Engineer: The target is a PepSY domain-containing protein from Hyphomicrobiales: MPVPRITTALILLGCLVAPGQASLGADRSPRACLTRAEQRDAIAERKAIPLAAAIKLLRERGRRGEVVRADLCKRDDKLVYELTLLGRNGKVARVEIDAGNGEPISGL

The starting binder is a nanobody: QVQLVESGGGLVQPGRSLRLSCAASGYTLGGGYNAWYRQAPGKQRELVASIDYDGSTKYADSVKGRFTISRDNGKNTVYLQMNSLKPEDTAVYYCNVNSTDYWGQGTQVTVSS

Backbone model:
Amino acid sequence: MPVPRITTALILLGCLVAPGQASLGADRSPRACLTRAEQRDAIAERKAIPLAAAIKLLRERGRRGEVVRADLCKRDDKLVYELTLLGRNGKVARVEIDAGNGEPISGL
Amino acid sequence: QVQLVESGGGLVQPGRSLRLSCAASGYTLGGGYNAWYRQAPGKQRELVASIDYDGSTKYADSVKGRFTISRDNGKNTVYLQMNSLKPEDTAVYYCNVNSTDYWGQGTQVTVSS
């Protein structure tokens, strides 16, 4: 009787490798933000546009509010400006911008 | 994925013109830093022309007055207009974004009698 006892059982061993270090409440994405010196170097090397240029592009797209915090951080092999904006009504907004070309990522 | 495709190279006589194009997909070129580099056989890759986030341009001394870099944001493309070509301009030309790992395949320019 030709029963296909094909080795599909071997596939089951792969799923015993638990997804590594799944810990409860673990961070979902690693991030690293640059120091001031590293930020200056990234801008000088043209890996990032100046913060003022990124903010100017944001304004041209109609985004308002005072920038009260700005960090330059690594995300998935690119640099991102993470901005915190304070509106005149006291609202706080988070905006993310591709630091290479000033394109918005989130928080329009 | 980010892709850069250079085109417009060829074999031309001295004194003639070529226009190189760098078309990008998966990345917006406008608002950033874009550059043309070239590499002749046995030499290091050298910067030829750049266009910065604000549209300002810079050129290697050897090409000033002959080459013009430009950017068309509607086509997501950077150009290098090369006039008055010389044999010394013979090289593979590459485009680059943000001084990063995003390189195209290059386009060969050969200037020869």
């Amino acid at each position: 009787m030709p029963v296909p006892r094909i080795t599909t059982a071997l596939i089951l061993l792969g799923c015993l490798v638990a997804p590594g270090q799944a810990s409860l409440g673990a961070d979902r994405s690693p991030r690293a933000c640059l120091t001031r010196a590293e930020q200056r170097d990234a801008i000088a090397e043209r890996k990032a546009i100046p913060l003022a240029a990124a903010i100017k592009l944001l304004r041209e797209r109609g985004r308002r509010g005072e920038v009260v915090r700005a960090d330059l951080c690594k995300r998935d092999d690119k640099l991102v400006y993470e901005l915190t904006l304070l509106g005149r009504n006291g609202k706080v907004a988070r905006v993310e911008i591709d630091a290479g070309n000033g394109e918005p990522i989130s928080g329009l | 994925q980010v892709q850069l495709v250079e085109s417009g190279g060829g074999l031309v006589q001295p004194g003639r013109s070529l226009r190189l194009s760098c078309a990008a997909s998966g990345y917006t070129l406008g608002g950033g830093y874009n550059a043309w580099y070239r590499q002749a056989p046995g030499k290091q890759r050298e910067l030829v022309a750049s266009i910065d986030y604000d549209g300002s341009t810079k050129y290697a001394d050897s090409v000033k007055g002959r080459f013009t870099i430009s950017r068309d944001n509607g086509k997501n493309t950077v150009y290098l207009q090369m006039n008055s070509l010389k044999p010394e301009d013979t090289a593979v030309y590459y485009c680059n974004v943000n001084s990063t790992d995003y390189w195209g395949q290059g386009t060969q320019v050969t200037v020869s009698s």

Where do they meet, numbering each chain sequentially?

Analyst: Binder CDR1 lies against target loop residues N101 and E103. CDR2 meets target R46, I49, P50 and the helical A53, while CDR3 reaches target E45 and G100. However plausible, all these structures and binding effects are computed rather than measured.

Engineer: Take Y27N in CDR1 with S99D and T100R in CDR3. Binder Y27 rests on target N101, S99 hydrogen-bonds to the target's E45 backbone, and T100 has no stable partner. Does this hurt or help binding?

Analyst: It hurts badly, by prediction. No reliable pose emerges. Losing both contacts could be responsible, but the changes cannot be separated. The start remains the baseline.

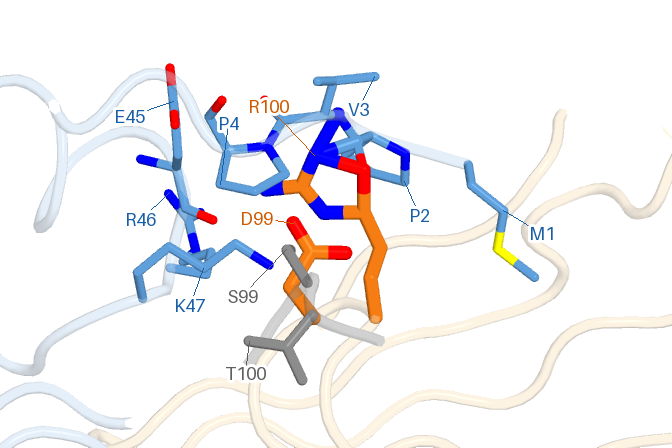
S99D and T100R near target E45, R46 and K47, with old side chains gray, new ones orange and target residues blue. Throughout, dashed lines are the polar contacts of just the one model drawn; the discussion ignores those that don't recur across predictions.

Engineer: In CDR3, N98 lies against target G100, and S99 has that backbone bond. Is binding gained or reduced with N98G and S99Y?

Analyst: Predicted binding is reduced. Binder G98 only grazes target R46 and K47. Y99 contacts target K47, K78, L79 and G100 and bonds to the L79 backbone, but apparently this does not replace what the original pair provides.

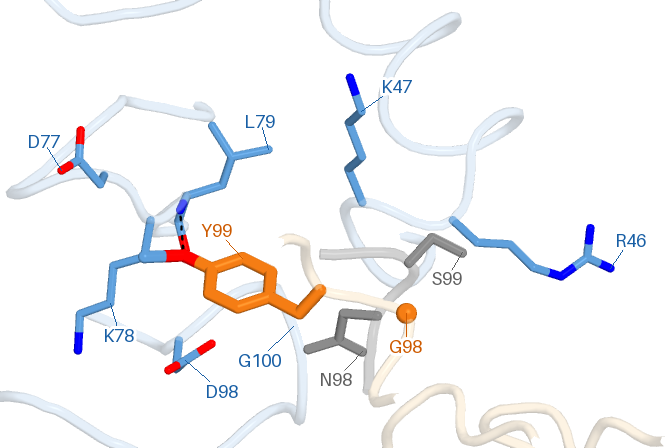
N98G and S99Y near target K47, K78, L79 and G100, with the old binder laid onto the new pose.

Engineer: G31 in CDR1 brushes target I49, G100 and N101. Does the G31R variant bind less or more avidly than the baseline?

Analyst: More avidly, the prediction says. Binder R31 rests on target L57, in a helix, and forms a backbone-to-backbone hydrogen bond with target N101. Arginine's long hydrocarbon stem probably covers leucine surface that glycine cannot. G31R joins the baseline.

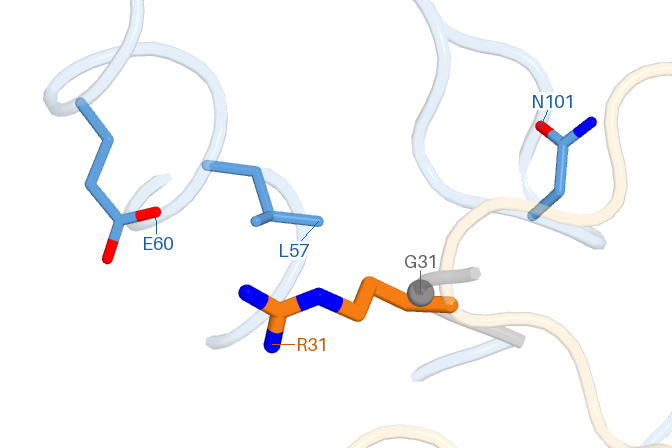
G31R near target L57, E60 and N101.

Engineer: With R31 touching target L57 and N101, does R31Y hurt or help?

Analyst: It is predicted to hurt. Tyrosine keeps both the packing and the backbone bond, so the contacts do not explain the difference. Arginine stays.

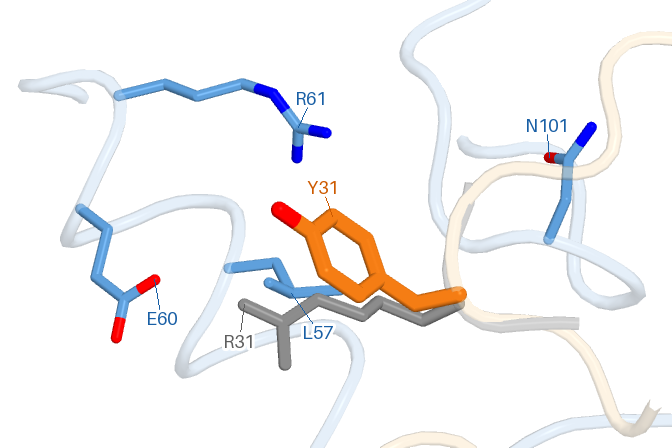
R31Y near target L57, E60, R61 and N101.

Engineer: Binder Y27 meets target N101, and Y53 in CDR2 covers target I49, P50 and A53. Is binding gained or reduced with Y27D and Y53L?

Analyst: Greatly reduced in the prediction, with no dependable pose. Removing two aromatic rings may weaken the hold on both patches, though neither change can be blamed alone.

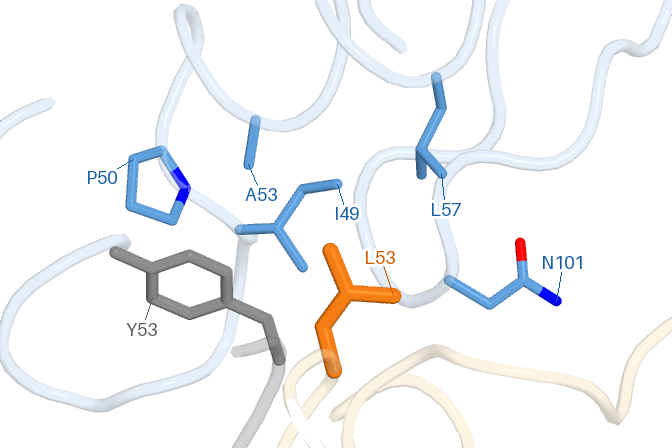
Y53L near target I49, P50 and A53.

Engineer: In CDR1, L29 skims target N101, and G30 skims target N101 and E103. Does a variant with L29I and G30S bind less or more avidly?

Analyst: Far less avidly, as modelled. Neither new residue holds a contact, and binder R31 loses its backbone bond to target N101. Isoleucine branches close to the backbone and serine is less flexible than glycine, so either might reshape the loop.

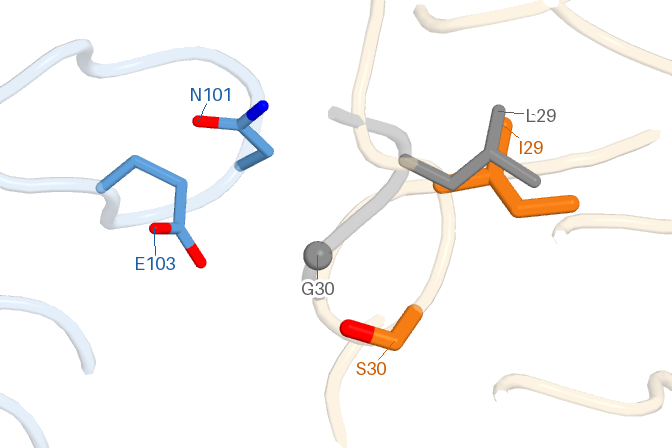
L29I and G30S near target N101 and E103.

Engineer: Back to binder R31, against target L57 and bonded to N101. Does R31E hurt or help?

Analyst: It hurts predicted binding severely, leaving no trustworthy pose. The charge reversal may bring repulsion from nearby acidic target residues such as E60. A preference for positive charge would also fit tyrosine's smaller loss, although no salt bridge is modelled for R31.

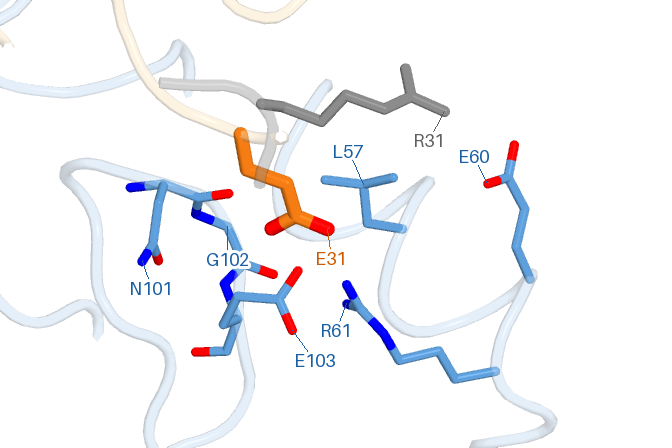
R31E laid onto the earlier design's pose, near target L57, E60, N101 and E103.

Engineer: Binder Y27 rests on target N101, while T28 makes a backbone hydrogen bond to that residue and touches target E103. Is binding gained or reduced with Y27R and T28N?

Analyst: Neither; predicted binding is about unchanged. Binder R27 forms a salt bridge with target D98, N28 keeps threonine's contacts, and binder N98 gains a bond to the target's G100 backbone. The new polar contacts may simply offset the lost ring. The baseline stays.

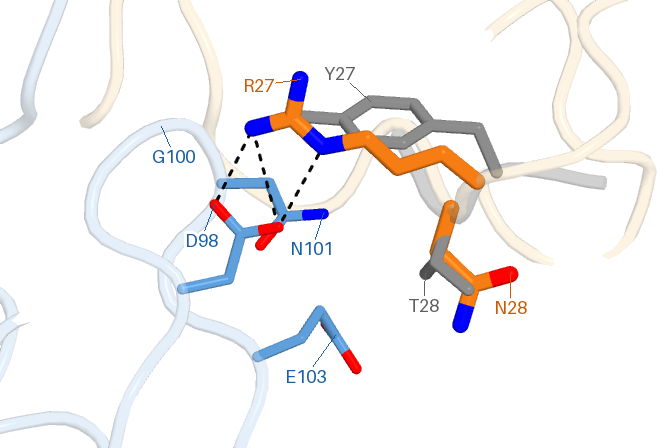
Y27R and T28N near target D98, G100, N101 and E103.

Engineer: Consider L29I with R31G, where L29 grazes target N101 and R31 engages target L57 and N101. Does it bind less or more avidly?

Analyst: Much less avidly, by prediction. Binder I29 has no lasting contact, and G31 only brushes target I49, L57, G100 and N101. Undoing G31R should cost something, but this drop exceeds that earlier gain, suggesting that L29I also does harm.

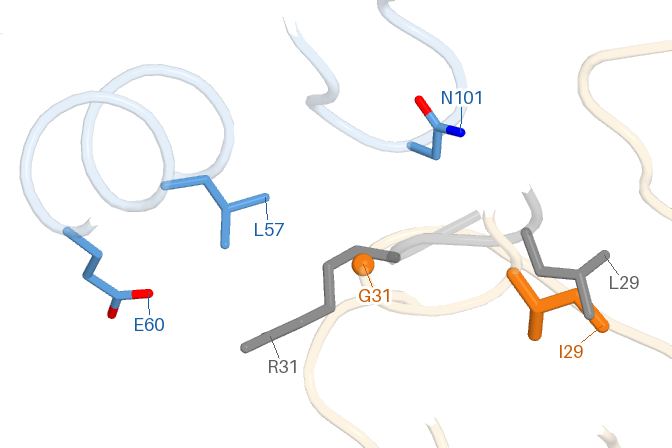
L29I and R31G near target L57, E60 and N101.

Engineer: From those same contacts, does L29I with R31L hurt or help?

Analyst: It is predicted to hurt greatly, and no convincing pose remains. Leucine could in principle pack against target L57, but it lacks arginine's reach and charge. With L29I alongside, its own effect is unclear.

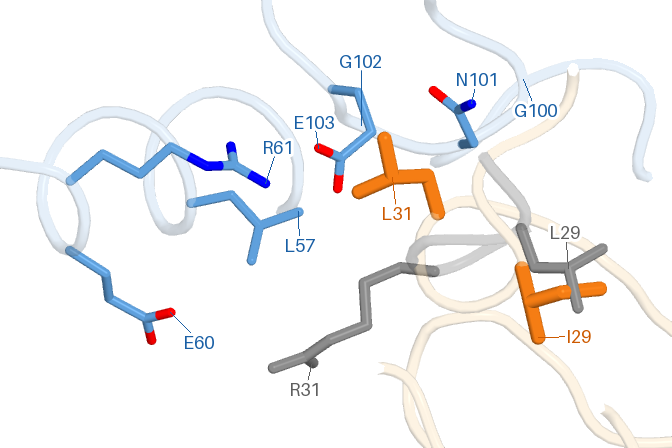
L29I and R31L laid onto the earlier design's pose, near target L57, E60 and N101.

Engineer: Binder Y53 covers target I49, P50 and A53. Is binding gained or reduced with Y53F?

Analyst: Reduced, in the prediction. Phenylalanine covers the same residues, so the hydroxyl appears to matter for a reason the contacts do not reveal. The baseline still carries only G31R.

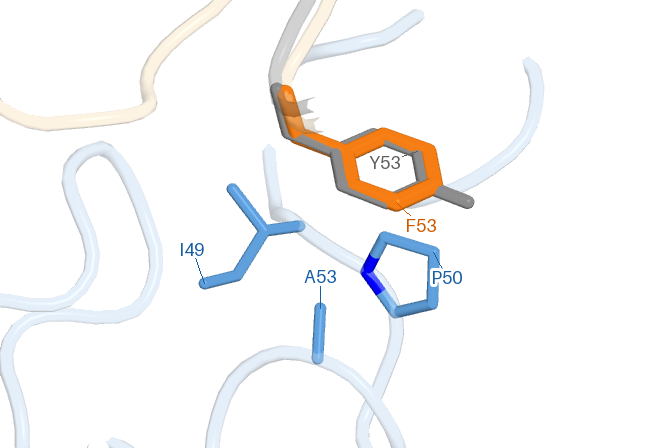
Y53F near target I49, P50 and A53.

Engineer: Now G30L and G32S in CDR1, with D52W in CDR2. G30 brushes target N101 and E103, G32 brushes target G100 and N101, and D52 lies against target R46 in a salt bridge. Does this variant bind less or more avidly?

Analyst: More avidly, as computed, and it becomes the baseline. Binder W52 lies against target R46 and P50, while S32 settles on target N101 and L30 merely grazes it. Binder Y27 gains packing and a hydrogen bond with target D98, though R31 loses its backbone bond. Tryptophan's broad ring suits arginine and proline and may outweigh the salt bridge, but the gain belongs to the set.

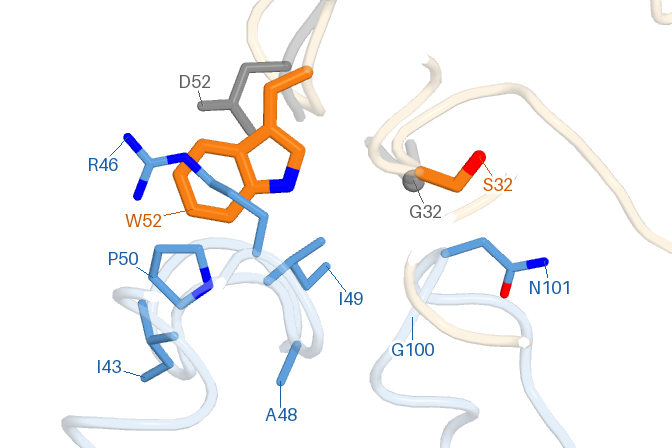
D52W and G32S near target R46, P50, G100 and N101.

Engineer: With binder Y53 still over target I49, P50 and A53, does Y53N hurt or help?

Analyst: It hurts heavily in the prediction, with no reliable pose. Small, polar asparagine probably cannot cover this nonpolar patch. Phenylalanine's milder loss, on an earlier baseline, fits a need for the ring.

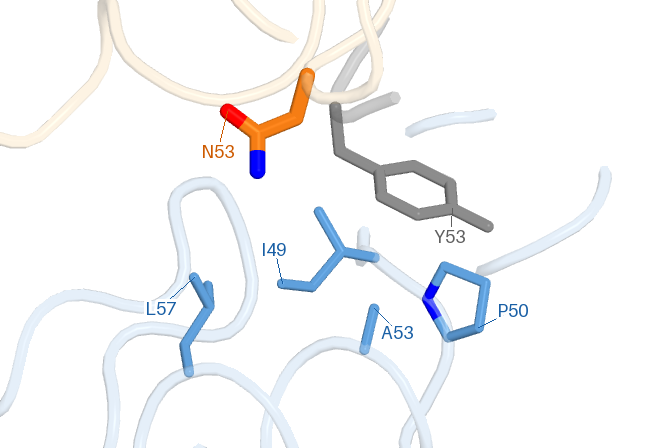
Y53N laid onto the earlier design's pose, near target I49, P50, A53 and L57.

Engineer: Binder L30 grazes target N101, and T100 has no stable partner. Is binding gained or reduced with L30G and T100I?

Analyst: Predicted binding is gained, and both changes enter the baseline. G30 skims target N101 and E103, and I100 has no lasting contact. Elsewhere, binder R31 regains its bond to target N101, W52 reaches target I43, and N98 meets target R46, while Y27 leaves target D98. Glycine may let CDR1 settle, though an indirect effect of isoleucine is also possible.

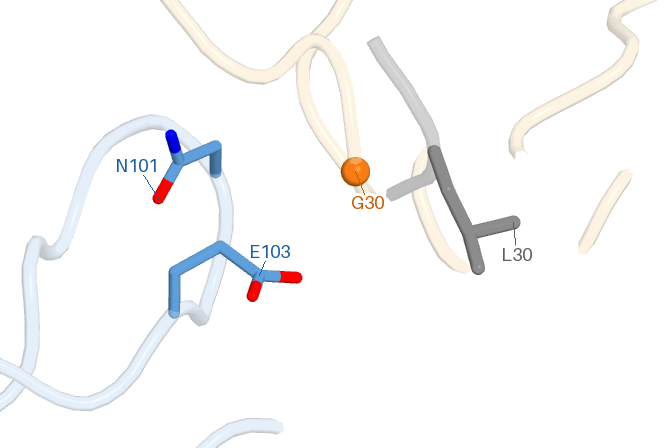
L30G near target N101 and E103.

Engineer: Take R31Y, Y33T and K58D. R31 engages target L57 and N101, and Y33 in CDR1 rests on target R46. K58 in CDR2, initially near that arginine, now has no stable contact. Does the variant bind less or more avidly?

Analyst: Far less avidly, by prediction. Binder D58 forms a salt bridge with target R46, and T33 still touches that arginine, but binder N98 no longer does. Y31 keeps target L57 and loses the backbone bond. R31Y is already unfavorable alone, and removing the ring at 33 may add to the cost.

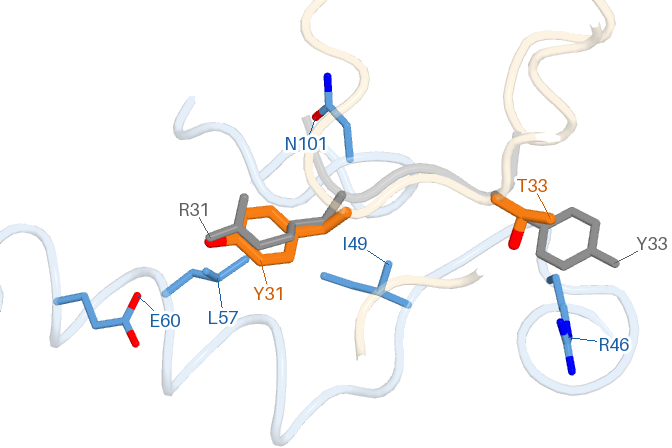
R31Y and Y33T near target R46, I49, L57 and N101.

Engineer: Binder L29 lightly touches target N101. Does L29W hurt or help?

Analyst: It is expected to hurt greatly, and no dependable pose emerges. Together with the L29I variants, this suggests that leucine supports the shape of CDR1 in a way that bulkier or differently branched residues cannot.

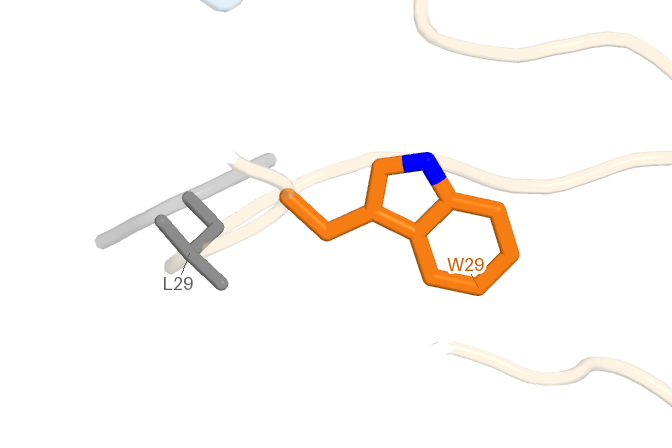
L29W, with no target residue close enough to be drawn.

Engineer: Which design comes out best overall?

Analyst: The one carrying G31R, G32S, D52W and T100I. It has a confidently modelled interface and is predicted to bind far better than the start: QVQLVESGGGLVQPGRSLRLSCAASGYTLGRSYNAWYRQAPGKQRELVASIWYDGSTKYADSVKGRFTISRDNGKNTVYLQMNSLKPEDTAVYYCNVNSIDYWGQGTQVTVSS

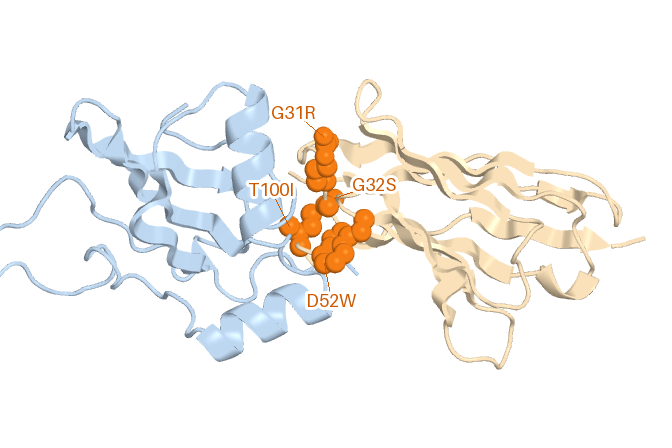
The final complex, with the target pale blue, the binder pale orange and side chains that differ from the start as orange spheres.

Engineer: What does this target want from a binder?

Analyst: The predictions favor aromatic cover, with binder W52 over target I43, R46 and P50, binder Y33 against target R46, and binder Y53, hydroxyl included, over target I49, P50 and A53. They favor arginine at binder 31, with its side chain on target L57 and its backbone bonded to target N101. Binder Y27, T28 and S32 also gather around that asparagine, although R27 with N28 serves about equally.

Leucine at binder 29 and probably glycine at 30 seem to support that loop. In the final CDR3, N98 bonds to the backbone of target E45 and R46, and S99 rests on target G100.

The predictions argue against replacing binder L29, putting an acid at 31, losing the ring at 53, or combining N98G with S99Y. They also give little reason to chase salt bridges, since neither variant that adds one improves on its baseline.